# Side-chain requirements of a minibinder against the UPF0473 protein stu1961

The site on the UPF0473 protein stu1961 posed a mixed chemical problem. Its helices and an adjoining strand presented hydrophobic side chains among many aspartates and glutamates, so a binder had to cover the nonpolar surface without burying unpartnered negative charge. All structures and binding outcomes described here were predicted from computer models, and none was measured.

Target sequence: MSHNHDHNHDHEVITLVDEQGNETLFEILLTIDGREEFGKNYVLLVPAGAEEDADGEIEIQAYSFTENEDGTEGDLQPIPEDSDAEWDMIEEVFNSFIDEN

Starting binder sequence: RPPYEDRYDAENGEPLPFEVRQFDKDLILVNKFLYRDDEGLWLVFVFERIKTDEYSPVLVKLPN

In silico complex, binder last:
Amino acid sequence: MSHNHDHNHDHEVITLVDEQGNETLFEILLTIDGREEFGKNYVLLVPAGAEEDADGEIEIQAYSFTENEDGTEGDLQPIPEDSDAEWDMIEEVFNSFIDEN
Amino acid sequence: RPPYEDRYDAENGEPLPFEVRQFDKDLILVNKFLYRDDEGLWLVFVFERIKTDEYSPVLVKLPN
């Protein structure tokens, strides 16, 4: 008998498609409400099936999104690499989660 | 050596190339606290924007 937690934690999954048409499944690690400071929200993603070790070595990705006027979530957008404030914020938020809980 | 080399070129006295901006912090974390309401538990990060001395938060909803 095995414990099955792949879908019962309420982890949302999302499929990202790259420019070559390759699909990769990600789990949503956390979302950041940044509407007050940046006018948008953010989502941190971890590849589905990735394993963390005791050192916390796992690759994550971050994207931004906004709400549509009807209240639905807009598409994920890349965060500009030169948006230093956004990356500073994301780093601090992420470090807070891996550093403690 | 690292991309964060000094912000000036000591031999020419001019600013470093564009990578200096990558080490120029625009936001500093000044407070972090938990907040609970009807929607659940939130972790609130308060940043100070250095150039304007304004404070505003971003929020992360935590699983309960």

The 64-residue binder initially engaged the site mainly through three strands. Its L27, F45, F47, V58 and V60 met hydrophobic target residues, L59 paired its backbone with target D33, and R49 and S56 engaged target E37. Each design was made from the current lead and compared with it.

## 1. D53G

D53G left the predicted hold on the target far tighter than that of the starting design. Neither residue at this third-strand position touched the target steadily. Elsewhere, binder R7 gained a salt bridge to target E36 and binder F23 settled against target D88 and M89, while binder D26 lost its contacts, including an unfavorable approach to target D84. The benefit was presumably indirect, through reduced negative charge or greater backbone freedom. This design became the current lead.

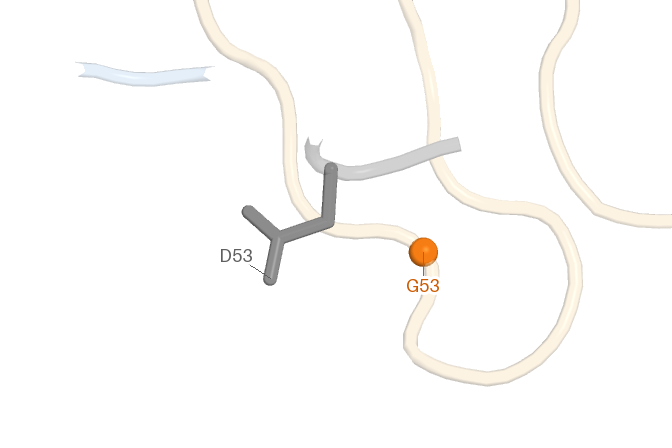
D53G, with the old binder laid onto the new pose, the old side chain gray and the new orange; target residues, blue in close-ups, are too distant to appear. Only one of the repeated predictions is pictured each time, with dashes for its possible hydrogen bonds; a bond that most other predictions lack is treated as absent in the text.

## 2. R1N

The R1N mutant was expected to bind far less avidly than the current lead. Binder R1 had formed a salt bridge with target D33, despite lying near the like charge of target R35. Asparagine made no lasting contact, and the pose shifted, breaking the bridges from binder R7 and R21 to target E36 and E92. The terminal contact may therefore have helped to position the binder.

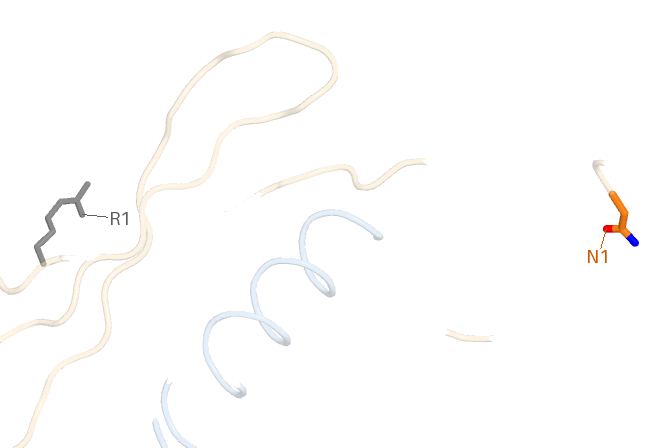
R1N, with the old binder laid onto the new pose and no target residue near enough to draw.

## 3. R1H

R1H was a predicted loss for binding. Histidine likewise failed to engage target D33, and the shifted pose lacked the salt bridges from binder R7 to target E36 and from binder K32 to target E92. A shorter, mostly neutral side chain apparently could not replace arginine's reach.

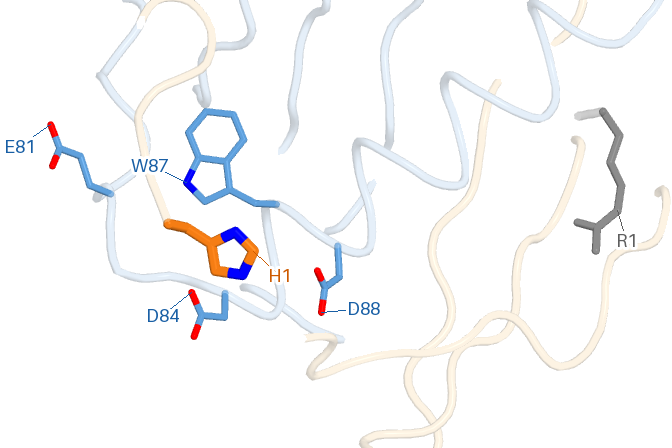
R1H, with the old binder laid onto the new pose, beside target E81, D84, W87 and D88.

## 4. D24L

The binder carrying D24L underperformed the current lead in modelled binding. Its loop residue D24 had only grazed target A85, and leucine found no stable partner. The binder moved, and its R1 and R7 lost their salt bridges. Removing a negative charge was thus not sufficient in itself, even against this acidic surface.

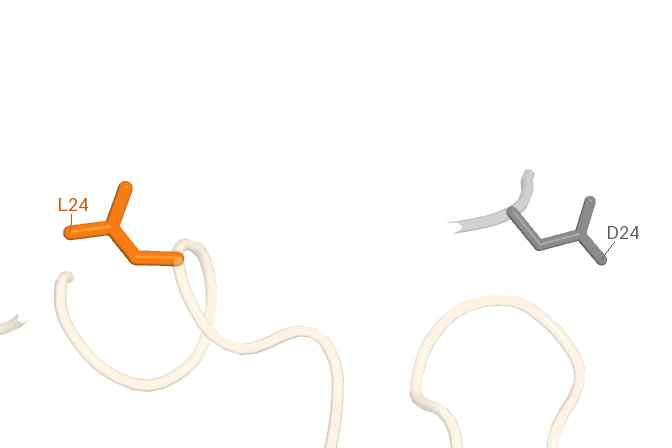
D24L, with the old binder laid onto the new pose and no target residue within drawing distance.

## 5. V58R

Between the current lead and the V58R variant, the better predicted binder was the lead, by a wide margin. V58, in the binder's third strand, had rested against target F38 and M89. With arginine, no reliable pose emerged, plausibly because a long, charged side chain could not be accommodated on that hydrophobic patch.

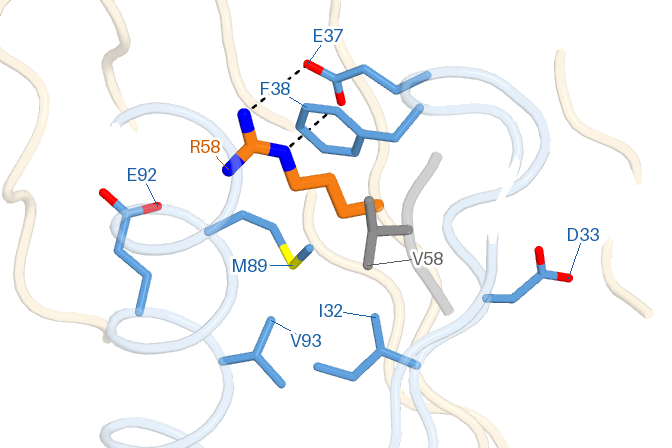
V58R among target I32, D33, E37, F38, M89, E92 and V93.

## 6. L59M

L59M loosened the computed hold on the target. Methionine kept the backbone hydrogen bond to target D33 and added packing against that residue. However, the pose shifted, costing binder R7 and R21 their salt bridges, and these distant losses may have outweighed the local gain.

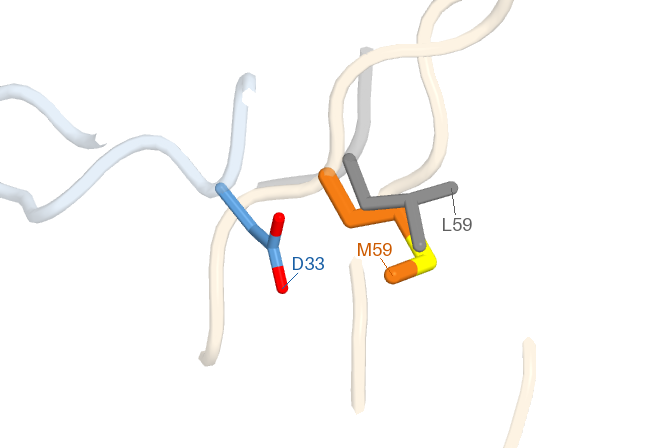
L59M beside target D33.

## 7. S56H

The S56H mutant was predicted to bind much less avidly than the current lead. Binder S56, in the third strand, had fitted against target E36 and E37 and hydrogen-bonded to the latter. The histidine variant could not be placed with confidence, suggesting that a ring was too bulky for the space that serine occupied.

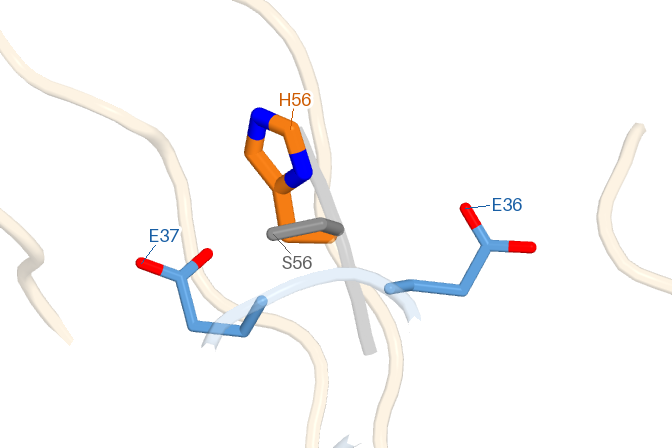
S56H laid onto the earlier design's pose, beside target E36 and E37.

## 8. L16I, L27P, F45N and P63R

Together, L16I, L27P, F45N and P63R were a loss for predicted binding. Binder position 16 lost target E100, position 27 kept target E37 but lost F38, and position 63 exchanged target F97 for a glancing contact with N101. Binder F45 had covered target E92, V93 and S96, whereas asparagine retained V93 and hydrogen-bonded to S96. Lost aromatic packing or a proline within the first strand could have contributed, but their effects were not separable.

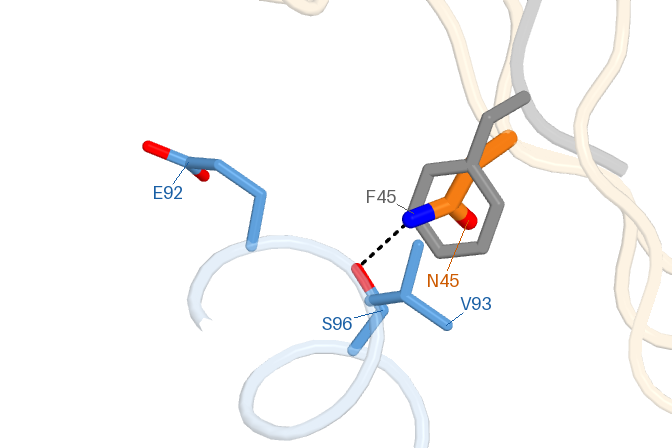
F45N beside target E92, V93 and S96.

## 9. S56Y

With S56Y, the binder fell far short of the current lead in computed binding. Serine's close contacts with target E36 and E37 again gave way to an uncertain pose. Because tyrosine also carries a hydroxyl, this result and that of histidine pointed to size as the likely constraint.

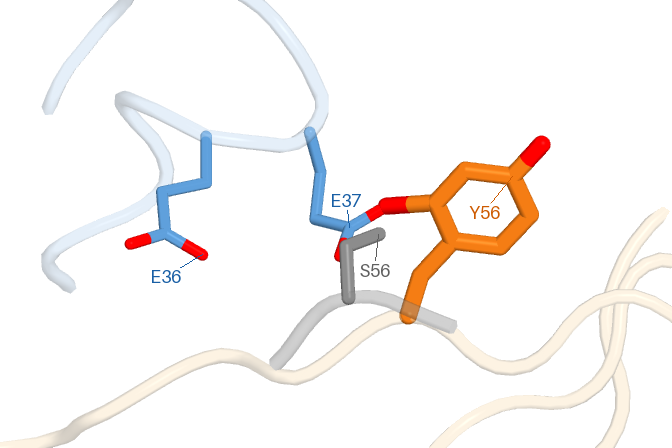
S56Y beside target E36 and E37.

## 10. P63I

Of the current lead and the P63I variant, the lead was predicted to be much the better binder. P63, near the binder's C terminus, had lain against target F97. Isoleucine held no steady contact, and in the shifted pose binder R7 lost target E36 and binder F23 lost target D88 and M89. Proline's rigid ring may have mattered more than hydrophobicity alone.

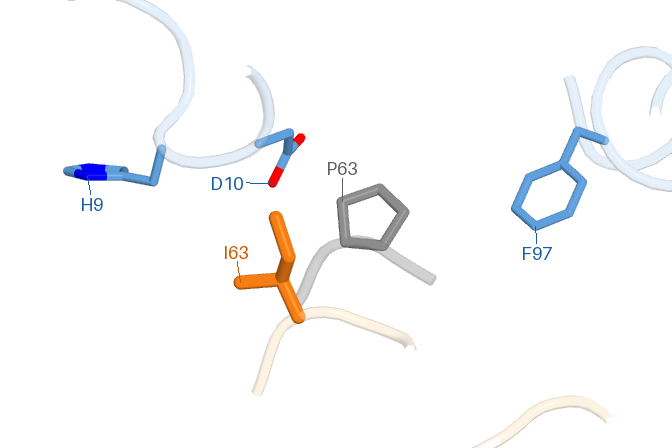
P63I with target H9, D10 and F97.

## 11. V58G

V58G left the modelled grip on the target looser. Valine's packing against target F38 and M89 disappeared, and the binder adopted a different pose in which glycine merely brushed target I58 and I60. Taken with V58R, this suggested a need for a compact nonpolar side chain, although glycine may also have weakened the strand.

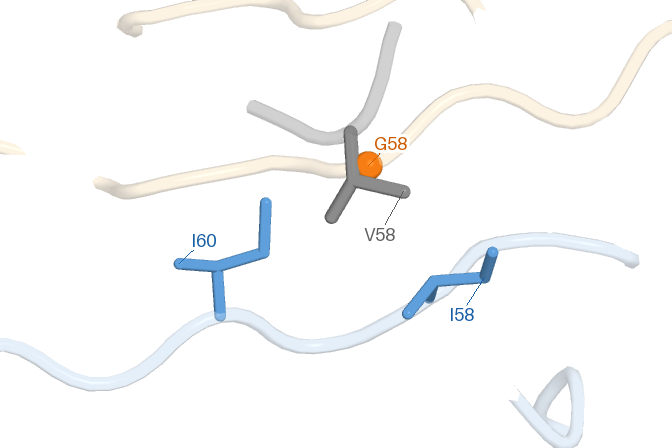
V58G, with the old binder laid onto the new pose, near target I58 and I60.

## 12. L16N

The L16N mutant was expected to bind less avidly than the current lead. Binder L16 had leaned on target E100 from a loop, whereas asparagine made no persistent contact. The pose shifted and binder R1 and R7 lost their salt bridges, so leucine's packing may have helped to steady the orientation.

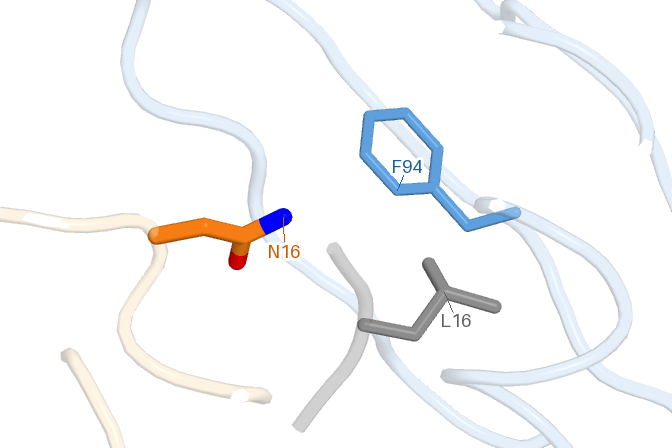
L16N, with the old binder laid onto the new pose, near target F94.

## 13. F23I

F23I was a predicted gain for binding. Phenylalanine in this binder loop had spanned target D88, M89 and E92, while isoleucine touched only E92. Binder D24 came against target D88 despite their like charges, and binder L27 moved from target E37 and F38 to A85. These contacts did not readily explain the improvement. The design, carrying D53G and F23I, became the current lead.

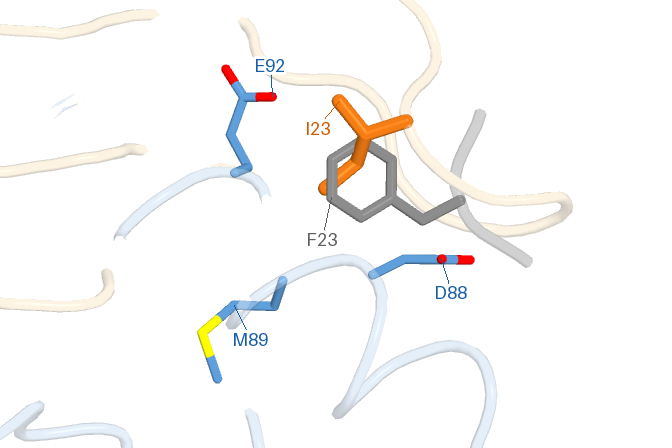
F23I beside target D88, M89 and E92.

## 14. F47D

The binder carrying F47D greatly underperformed the current lead in predicted binding. F47, in its second strand, had packed against target M89, and the aspartate variant yielded no dependable pose. The substitution probably both removed hydrophobic cover and brought a carboxylate toward an already acidic surface.

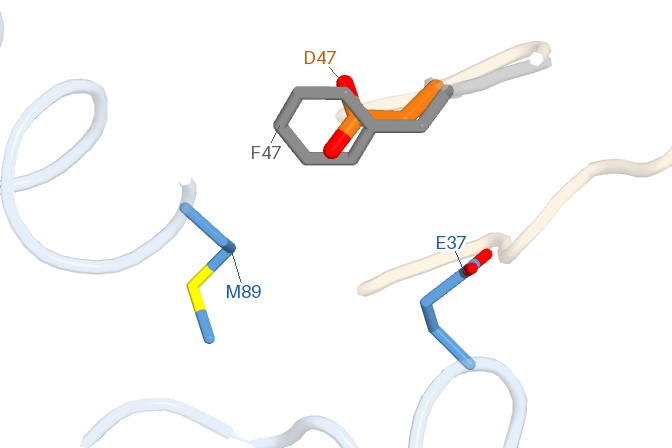
F47D laid onto the earlier design's pose, beside target E37 and M89.

## 15. R7H, K32R, L43K and L62F

Between the current lead and the variant with R7H, K32R, L43K and L62F, the lead was by far the better modelled binder. Binder R7 had formed a salt bridge with target E36, binder K32 and L43 had respectively hydrogen-bonded to and grazed target S96, and binder L62 had met target F97. The variant had no trustworthy pose, and the loss could not be assigned to any one substitution.

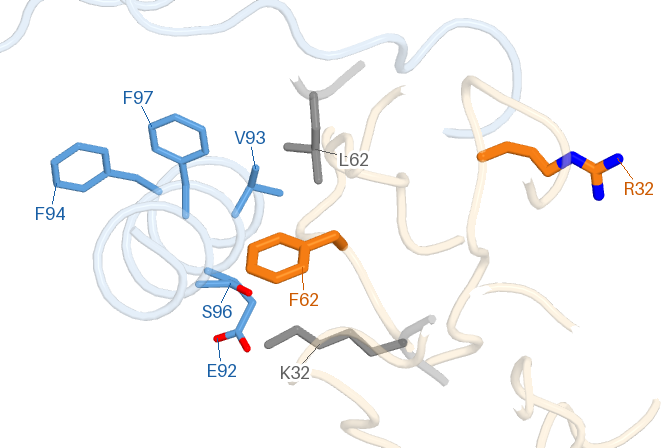
L62F and K32R laid onto the earlier design's pose, with target E92, V93, F94, S96 and F97.

## 16. P57L

P57L left the predicted hold about as it was. Proline in the binder's third strand had packed against target E36, whereas leucine formed a backbone hydrogen bond to it, possibly through the amide hydrogen that proline lacks. One interaction seemingly compensated for the other, and the current lead retained P57.

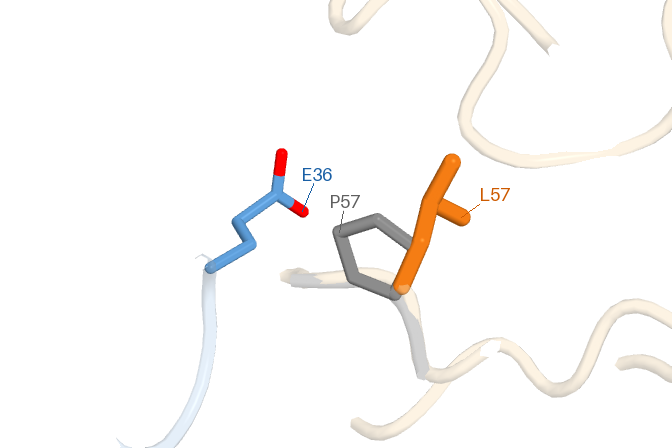
P57L beside target E36.

## 17. L27M

The L27M mutant was expected to bind about as well as the current lead. In the binder's first strand, leucine had contacted target A85, while methionine reached target F38 instead. The position appeared to tolerate either nonpolar side chain, and the substitution was not carried forward.

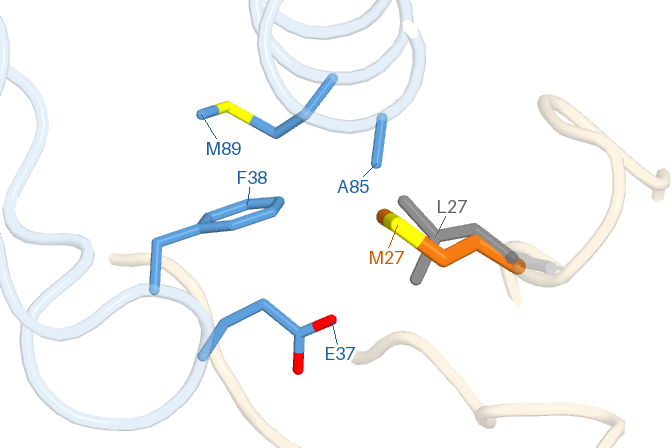
L27M among target E37, F38, A85 and M89.

## 18. R1Y, Y8F, I23F and D24G

The combination of R1Y, Y8F, I23F and D24G was a gain for computed binding. Binder Y1 packed against target D33 and hydrogen-bonded to both D33 and R35, replacing arginine's mixture of attraction and repulsion. Binder position 8 lost a marginal contact with target E36, and the restored F23 again covered target D88, M89 and E92. Binder G24 offered target D88 a backbone hydrogen bond where aspartate had presented a like charge.

Relief of these repulsions was a plausible explanation, although no substitution could be credited alone. This design became the current lead.

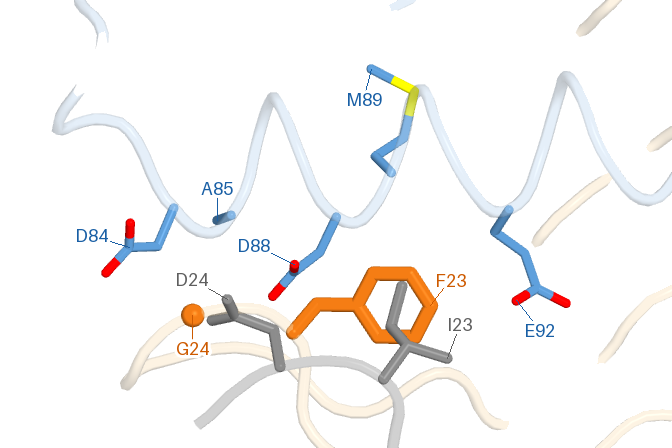
I23F and D24G with target D84, A85, D88, M89 and E92.

## 19. G24S

The binder carrying G24S fell far below the current lead in predicted binding. Serine preserved the backbone hydrogen bond to target D88, but binder L27, L34 and V58 lost packing against target E37, E100 and F38, respectively. The local contact did not explain so large a loss, although the loop may have needed a conformation more accessible to glycine.

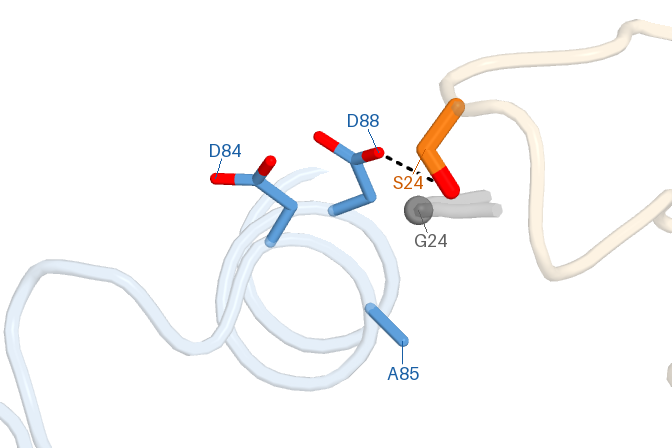
G24S beside target D84, A85 and D88.

## The preferred design and the requirements of the site

Design 18 was the best overall, with a confidently modelled interface and far better predicted binding than the start. It differed from the start by R1Y, Y8F, D24G and D53G, position 23 having returned to phenylalanine.

Final binder sequence: YPPYEDRFDAENGEPLPFEVRQFGKDLILVNKFLYRDDEGLWLVFVFERIKTGEYSPVLVKLPN

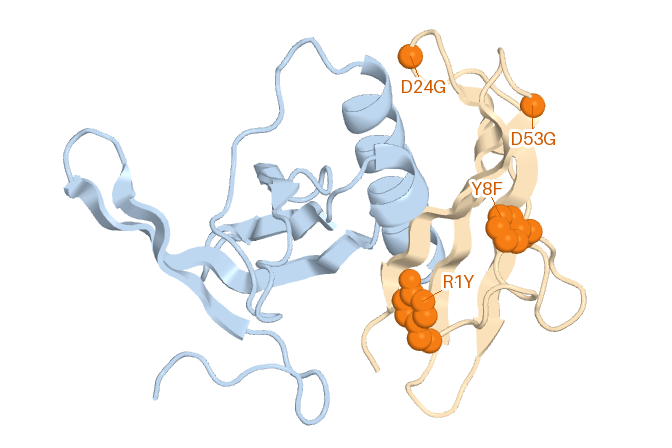
The whole final complex, with the target pale blue, the binder pale orange and side chains that differ from the start as orange spheres.

The predictions favored a nonpolar center, with a compact binder V58 against target F38, an aromatic binder F47 against target M89, and binder P63 against target F97. Binder F45 and V60 extended this cover over target V93, although neither was tested alone. Leucine was preferred at binder positions 16 and 59, the latter pairing its backbone with target D33. Position 27 accepted leucine or methionine, and both isoleucine and phenylalanine appeared at position 23 in improved designs.

Around that center, the favored design supplied partners for the target's acids: binder R7 for E36, R49 and a small S56 for E37, and R21 and K32 for E92. The predictions also favored a side chain at binder position 1 able to reach target D33, as arginine and tyrosine did, and glycine at positions 24 and 53. They argued against bulky rings at 56, aspartate at 47, arginine or glycine at 58, isoleucine at 63, and leucine or serine at 24.